Fitting a minibinder to a sesame pentatricopeptide repeat protein

How does a small protein grip a helical surface where greasy side chains lie next to charged ones? Covering nonpolar groups is generally favorable, but a charge that loses its surrounding water needs a partner in return. This site, on a pentatricopeptide repeat-containing protein from Sesamum, poses that problem with a mix of leucines, valines, aromatic rings, acids and arginines.

The target sequence, which may be one domain of the protein: MINQGLRPDVVTYNNLISGLCKMQRIQEAYNLFEKLESEGVRPDTITYNILIGYYCKAGLFEQAYALLDRGVASGLTPNTVTWHILVTNLLKRVTRRVEYRSDLN

The starting design, a 91-residue minibinder: SDHIFVKLLMVYIIKFLAEKAMELAEKLGLENSPQAKEIRELYEKVKKFLSLPESERIKKLRKISIDELEDLIEIAVEAIMKFEKIEKEKQ

This is the structural model for those sequences.
Amino acid sequence: MINQGLRPDVVTYNNLISGLCKMQRIQEAYNLFEKLESEGVRPDTITYNILIGYYCKAGLFEQAYALLDRGVASGLTPNTVTWHILVTNLLKRVTRRVEYRSDLN
Amino acid sequence: SDHIFVKLLMVYIIKFLAEKAMELAEKLGLENSPQAKEIRELYEKVKKFLSLPESERIKKLRKISIDELEDLIEIAVEAIMKFEKIEKEKQ
């Protein structure tokens, strides 16, 4: 019999995922995200925002885009924080490439 | 796989950056420069795209790649940086 009084909720998972991401342990954070779904706890917009943000910071943009697609497919609507994370990180990437080309001149 | 939502966000980023580049060009008297003309053409294409029905927008977004959209963002960023440098040099 599973002891449901000891099961982490989405808030607990979000805190653990965020902590692992801050420690640069992105794969472990993703594994915890997969565990959350396998235990029937539904990821929320905060869950996806944490992962998307840290994947972008790590330069893993394709994985970040796939996470957004997954969240939308599961019925989540991106919020203002989601868009801010994507805009900020995408512009940083593009601006650094433009600046690098200019510096080589 | 198609990343439709990210691509749509990139189109809005292009629109915003193109608007900023055109404002700078006007402030500097550079509206007829090759860069300003290129940015105006990009802006008009983006506005036309955004005016389409959703089904048509999705069809077009499936055909364009993330890399192509990033290239358009780079064009707008380069124009802004060039105009900002010119503005600074006029001081």

None of these binders has been made or tested, so every structure and binding effect here is a prediction.

At the start, the binder's helix 1 lies against target residues including Trp83, Leu86, Val87 and Leu90. Its helix 4 runs along the target's Val94 and Val98, beside Arg93, Arg97 and Arg101. Each candidate is built on and compared with the current lead, initially the starting design.

1. Q: What happens with Ile13Leu in helix 1 and Val77Lys in helix 4? A: Predicted affinity decreases sharply, and no reliable bound arrangement emerges. In the current lead, Ile13 rests on target Val87, and Val77 on target Val94 and Val98. A charged lysine may sit poorly against those valines, though its effect cannot be separated from the leucine's.

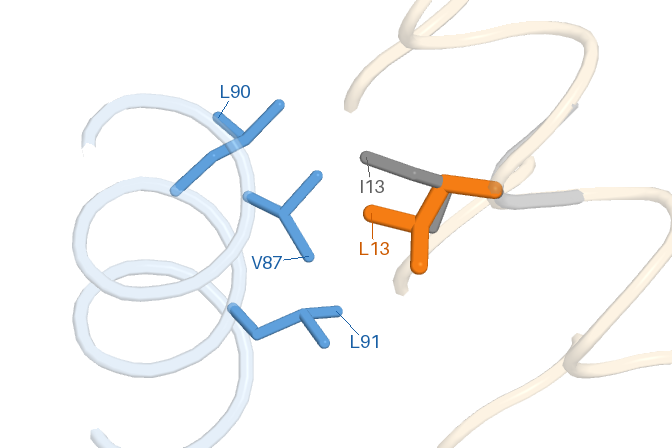
Ile13Leu laid onto the earlier design's pose near target Val87, Leu90 and Leu91, with the old side chain gray, the new one orange and target residues blue. Here and below, any dashes link polar atoms that lie close in one sampled model; the text counts only contacts that most of the models share.

2. Q: How about Leu17Glu in helix 1 with Ile73Val in helix 4? A: The pair is expected to enhance affinity, and this candidate becomes the current lead. Leu17 only grazes target Leu91, whereas Glu17 settles against it, perhaps using its methylene groups while its charge stays in water. Val73 keeps the contact with target Val94. Either change could be responsible.

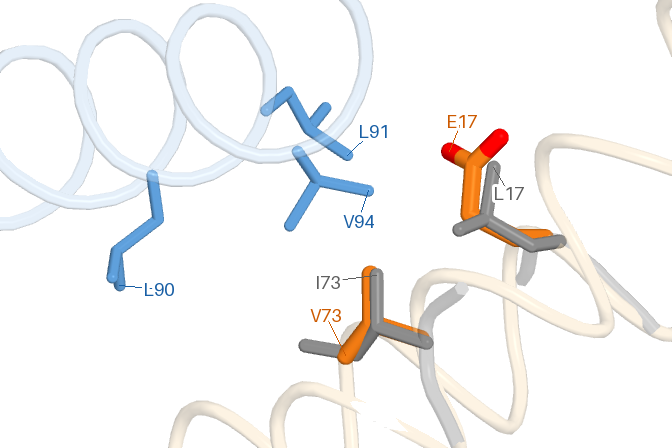
Ile73Val and Leu17Glu with target Leu90, Leu91 and Val94.

3. Q: What do Glu70Tyr and Glu78Lys do to helix 4? A: The predicted effect is strongly negative. Glu70 forms salt bridges with target Arg93 and Arg97, and Glu78 with target Arg101. Tyr70 instead hydrogen-bonds to target Tyr65 and Arg93, while Lys78 keeps only the contact with target Val98. The new interactions apparently cannot replace charge pairing along this positive stretch.

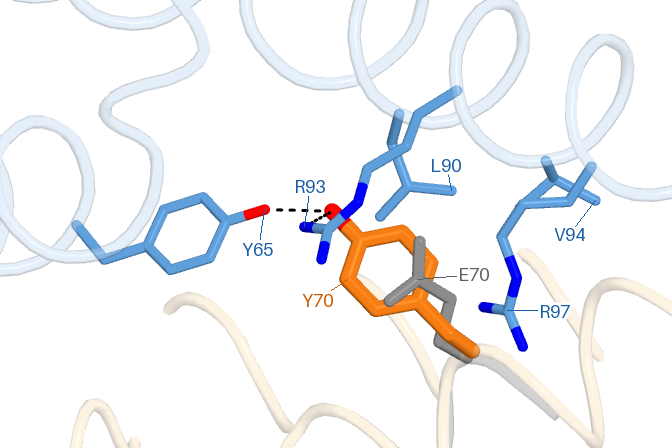
Glu70Tyr with target Tyr65, Leu90, Arg93, Val94 and Arg97.

4. Q: What follows from His3Ile in the opening loop and Leu9Met in helix 1? A: Predicted affinity decreases. His3 hydrogen-bonds to target Glu62 and Asp69, which an isoleucine side chain cannot do, and Ile3 merely leans on that aspartate. Met9 retains target Trp83 and Leu86 but loses Val87. Packing gained elsewhere seems insufficient to cover these losses.

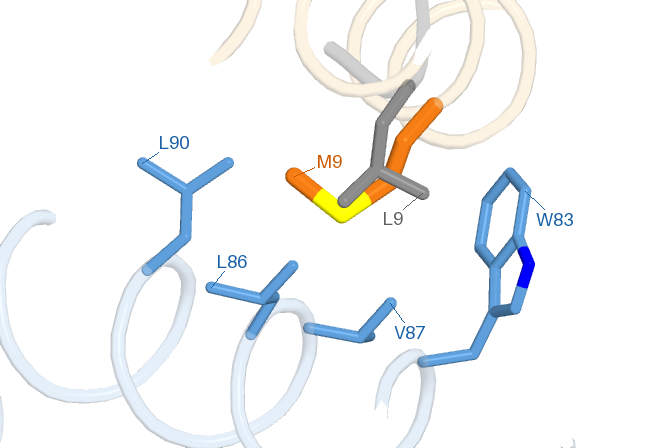
Leu9Met with target Trp83, Leu86, Val87 and Leu90.

5. Q: How do His3Tyr, Leu9His, Glu70Thr and Glu74Arg fare together? A: They are expected to reduce affinity greatly, and the binder cannot be placed with confidence. The current lead's Glu74 pairs with target Arg97 and Arg101, so an arginine here may be repelled. The candidate also removes the charge at 70 and puts a polar ring at the hydrophobic contact of position 9.

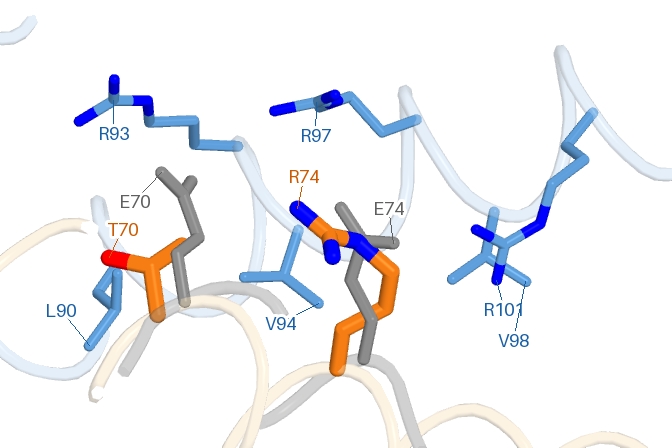
Glu74Arg and Glu70Thr with target Leu90, Arg93, Val94, Arg97, Val98 and Arg101.

6. Q: What about Glu70Gln with Glu78Met? A: Predicted affinity decreases steeply, and the binder shifts on the target. Glutamine resembles glutamate without the charge, and Gln70 only brushes target Arg93, Arg97 and their neighbors. Met78 still touches target Val98 but cannot form a salt bridge to Arg101. Lost charge pairing is a likely cause.

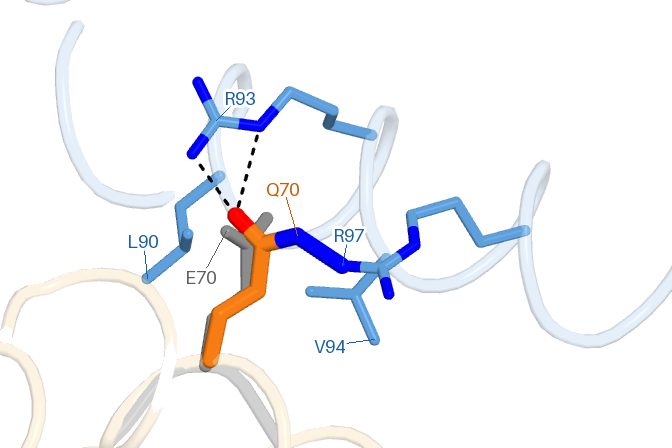
Glu70Gln with target Leu90, Arg93, Val94 and Arg97.

7. Q: What is the effect of Phe5Ala, Lys15Ala, Glu74Ile and Met81Lys? A: The predicted effect is very negative. Ile74 lies against target Val94, Arg97 and Val98 without the former salt bridges, Lys81 loses target Glu99, and the binder's Glu17 leaves target Leu91. In helix 1, positions 5 and 15 make little or no contact before or after. No single change can be blamed.

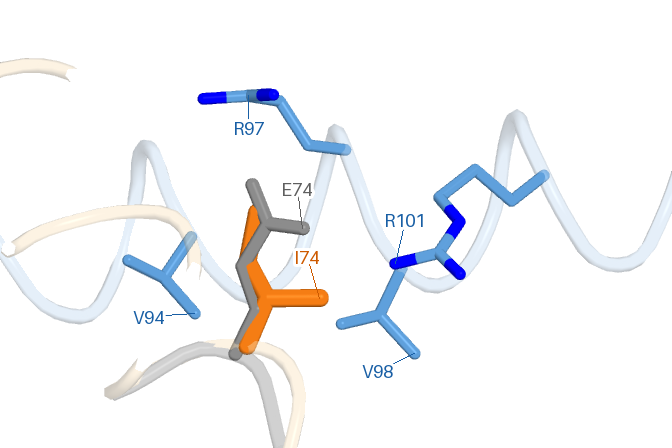
Glu74Ile with target Val94, Arg97, Val98 and Arg101.

8. Q: Where do Glu74Tyr and Met81Asn take the design? A: A large decrease in predicted affinity follows. Tyr74 lies on target Val94, Arg97 and Val98, with no salt bridges. Met81 reaches target Val98 and Glu99, but the shorter, polar Asn81 scarcely meets the valine. Bulk at 74, lost packing at 81, or both may matter.

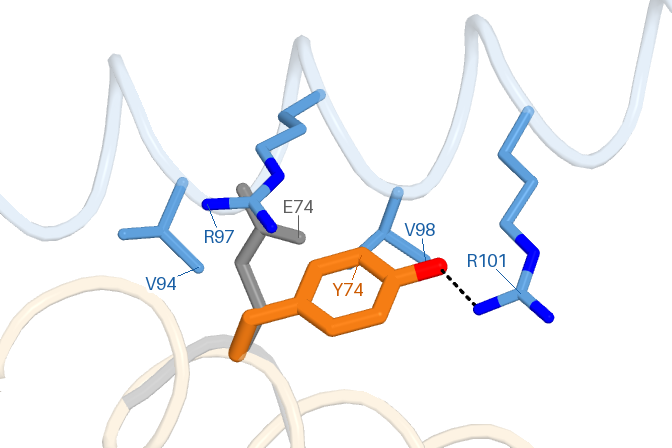
Glu74Tyr with target Val94, Arg97, Val98 and Arg101.

9. Q: What comes of His3Arg, Glu17Pro, Glu78Pro and Met81Leu? A: This set is expected to reduce affinity severely, and the binder adopts a different pose. Position 3 moves from the target's acidic patch to its Val94, position 17 moves from target Leu91 to Trp83, and positions 78 and 81 lose steady contact. Proline lacks the backbone hydrogen bond donor that helices rely on, so both binding helices may be distorted.

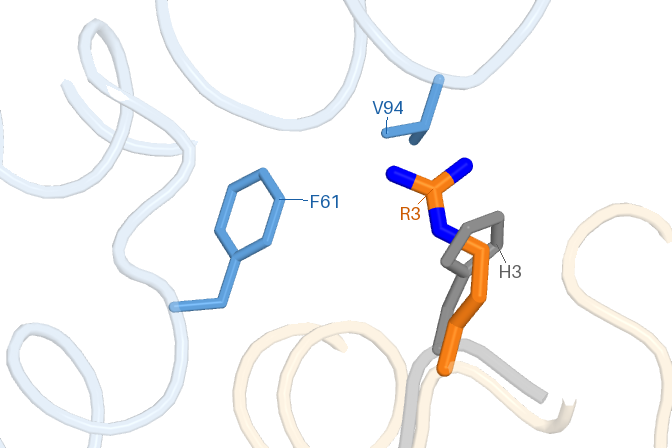
His3Arg with target Phe61 and Val94, the old binder laid onto the new pose.

10. Q: How does a candidate with Met10Ser, Ile13Met, Glu74Phe and Glu78Arg compare? A: Predicted affinity decreases greatly, leaving no dependable pose to inspect. Serine is probably too small and polar to replace Met10 against target Leu90. The acids facing target Arg101 are also gone, and the binder's new Arg78 may repel it.

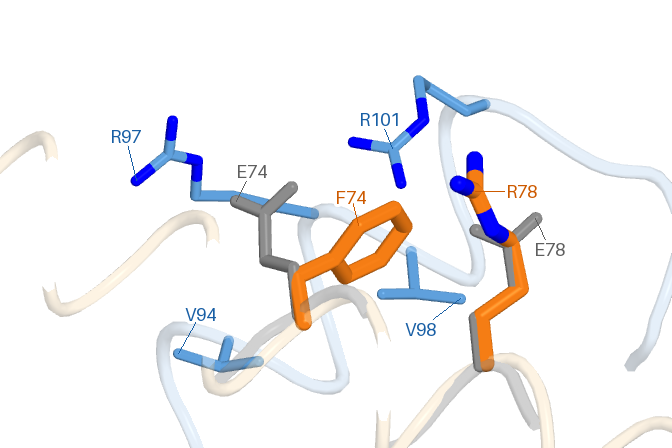
Glu74Phe and Glu78Arg laid onto the earlier design's pose, with target Val94, Arg97, Val98 and Arg101.

11. Q: What do Glu70Met and Glu78Ala bring? A: The predicted effect is negative. Met70 spreads over target Leu90, Arg93, Val94 and Arg97, and Ala78 still meets target Val98, but neither forms salt bridges. Methionine's packing may explain why the loss is milder than in candidate 6.

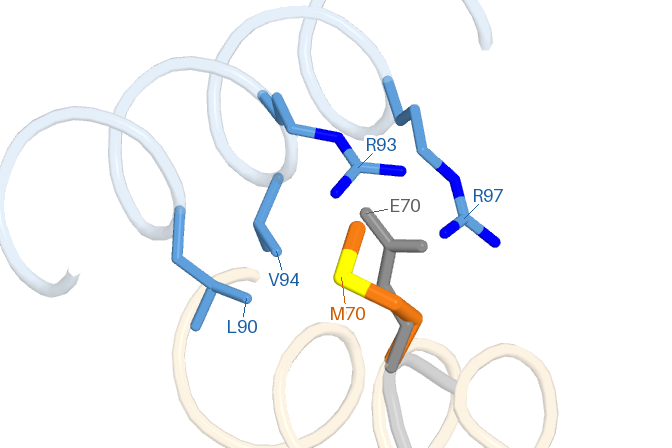
Glu70Met with target Leu90, Arg93, Val94 and Arg97.

12. Q: What if helix 1 carries Ile13Trp and Glu17Met? A: The changes are expected to reduce affinity substantially, and the modelled placement becomes uncertain. Ile13 fits against target Val87 and Leu91, with Glu17 on the same leucine. Tryptophan may be too large for that space, although Met17 could contribute.

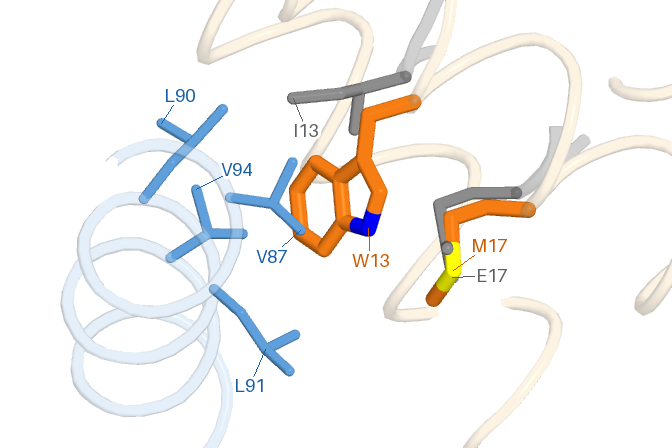
Ile13Trp and Glu17Met with target Val87, Leu90, Leu91 and Val94.

13. Q: And Leu9Lys together with Glu70Asp? A: The predicted effect is strongly negative, with no trustworthy bound structure. Lysine brings a charge to where Leu9 covers target Trp83, Leu86 and Val87, which is probably costly. Aspartate preserves the charge at 70 but may be too short to pair well with the target's arginines.

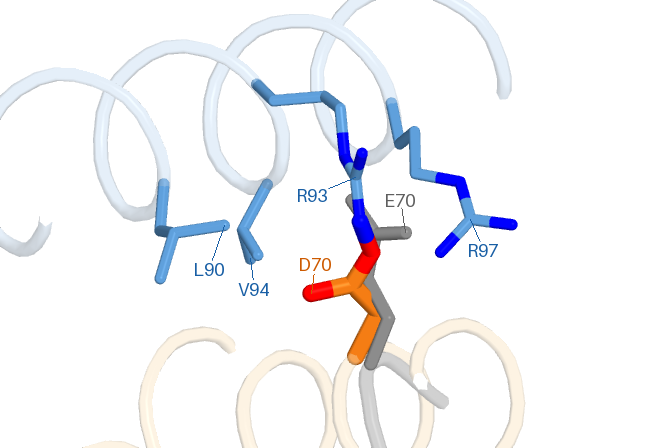
Glu70Asp with target Leu90, Arg93, Val94 and Arg97.

14. Q: What results from Ile13Met and Glu74Val? A: Predicted affinity increases, making this the current lead. Met13 keeps target Val87 and Leu91 and adds Leu90, plausibly because its flexible chain reaches farther. Val74 rests on target Val94 and Arg97, giving up the Val98 contact and the salt bridges, so an acid at 74 appears dispensable here. Neither change is tested alone, and Met13 also appears in candidate 10, where its companions may have masked any benefit.

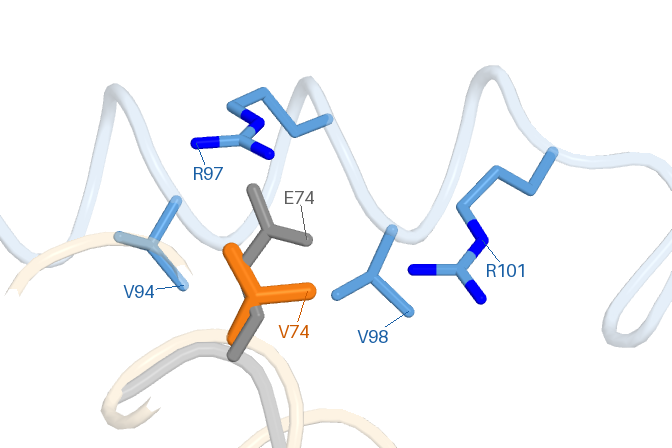
Glu74Val with target Val94, Arg97, Val98 and Arg101.

15. Q: How do Phe5Pro and Ala76Ile perform? A: Predicted affinity is essentially unchanged, and the current lead stays. Pro5 touches target Leu68 as well as Val72, which Phe5 already meets. Proline is often tolerated near the start of a helix, as it seems to be here. Position 76, in helix 4, has no lasting target contact with either side chain.

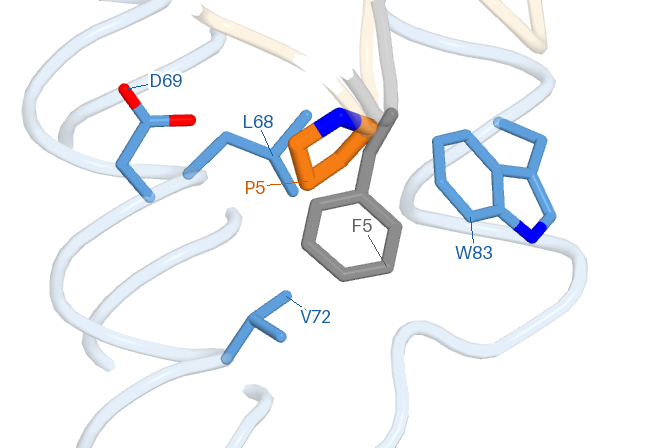
Phe5Pro with target Leu68, Asp69, Val72 and Trp83.

16. Q: What happens with Phe5Pro, Ile66Val, Val73Leu and Glu78Ala? A: The predicted effect is positive, and all four changes are carried forward. Position 5 trades target Val72 for Leu68. In helix 4, Val66 stays on target Tyr65 and Leu73 on target Val94. Ala78 loses the salt bridge to target Arg101 but remains on Val98, which the binder's Val77 now also touches. A closer nonpolar fit is possible, but the contacts do not clearly explain the gain.

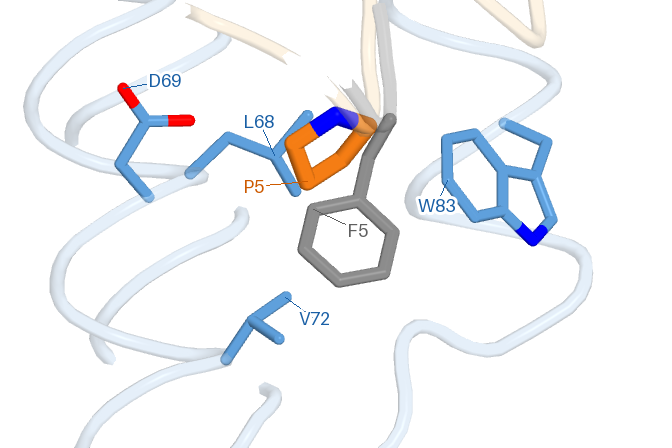
Phe5Pro beside target Leu68, Asp69, Val72 and Trp83.

Candidate 16 is the best design overall, with a confidently modelled interface and predicted affinity far above the start. It carries Phe5Pro, Ile13Met, Leu17Glu, Ile66Val, Ile73Leu, Glu74Val and Glu78Ala.

Its sequence: SDHIPVKLLMVYMIKFEAEKAMELAEKLGLENSPQAKEIRELYEKVKKFLSLPESERIKKLRKISVDELEDLLVIAVAAIMKFEKIEKEKQ

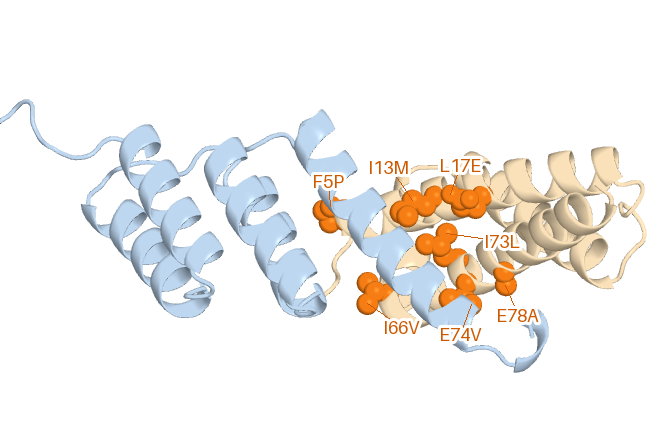
The final complex, with the target pale blue, the binder pale orange and side chains that differ from the start as orange spheres.

The predictions favor a nonpolar binding face with selected polar anchors. In helix 1, Leu9, Met10 and Met13 cover the target's Trp83, Leu86, Val87, Leu90 and Leu91. In helix 4, the aliphatic Leu73, Val74, Val77 and Ala78 join Met81 along the target's Val94 and Val98. The binder's Val6 and Val66 meet target Tyr65.

The favored anchors are His3, hydrogen-bonded to target Glu62 and Asp69, and Glu70, paired with target Arg93 and Arg97. In the final design, the binder's Asp71 also pairs with that Arg97. Every candidate replacing His3, Leu9, Glu70 or Met81 has lower predicted affinity, though always alongside other changes. The acids at 74 and 78, by contrast, can give way to valine and alanine in suitable combinations.

With the same caution about grouped changes, the predictions disfavor positive charges facing the target's arginines, polar or charged side chains at 9, 10, 77 and 81, aromatic bulk at 13 or 74, and proline deep within a binding helix.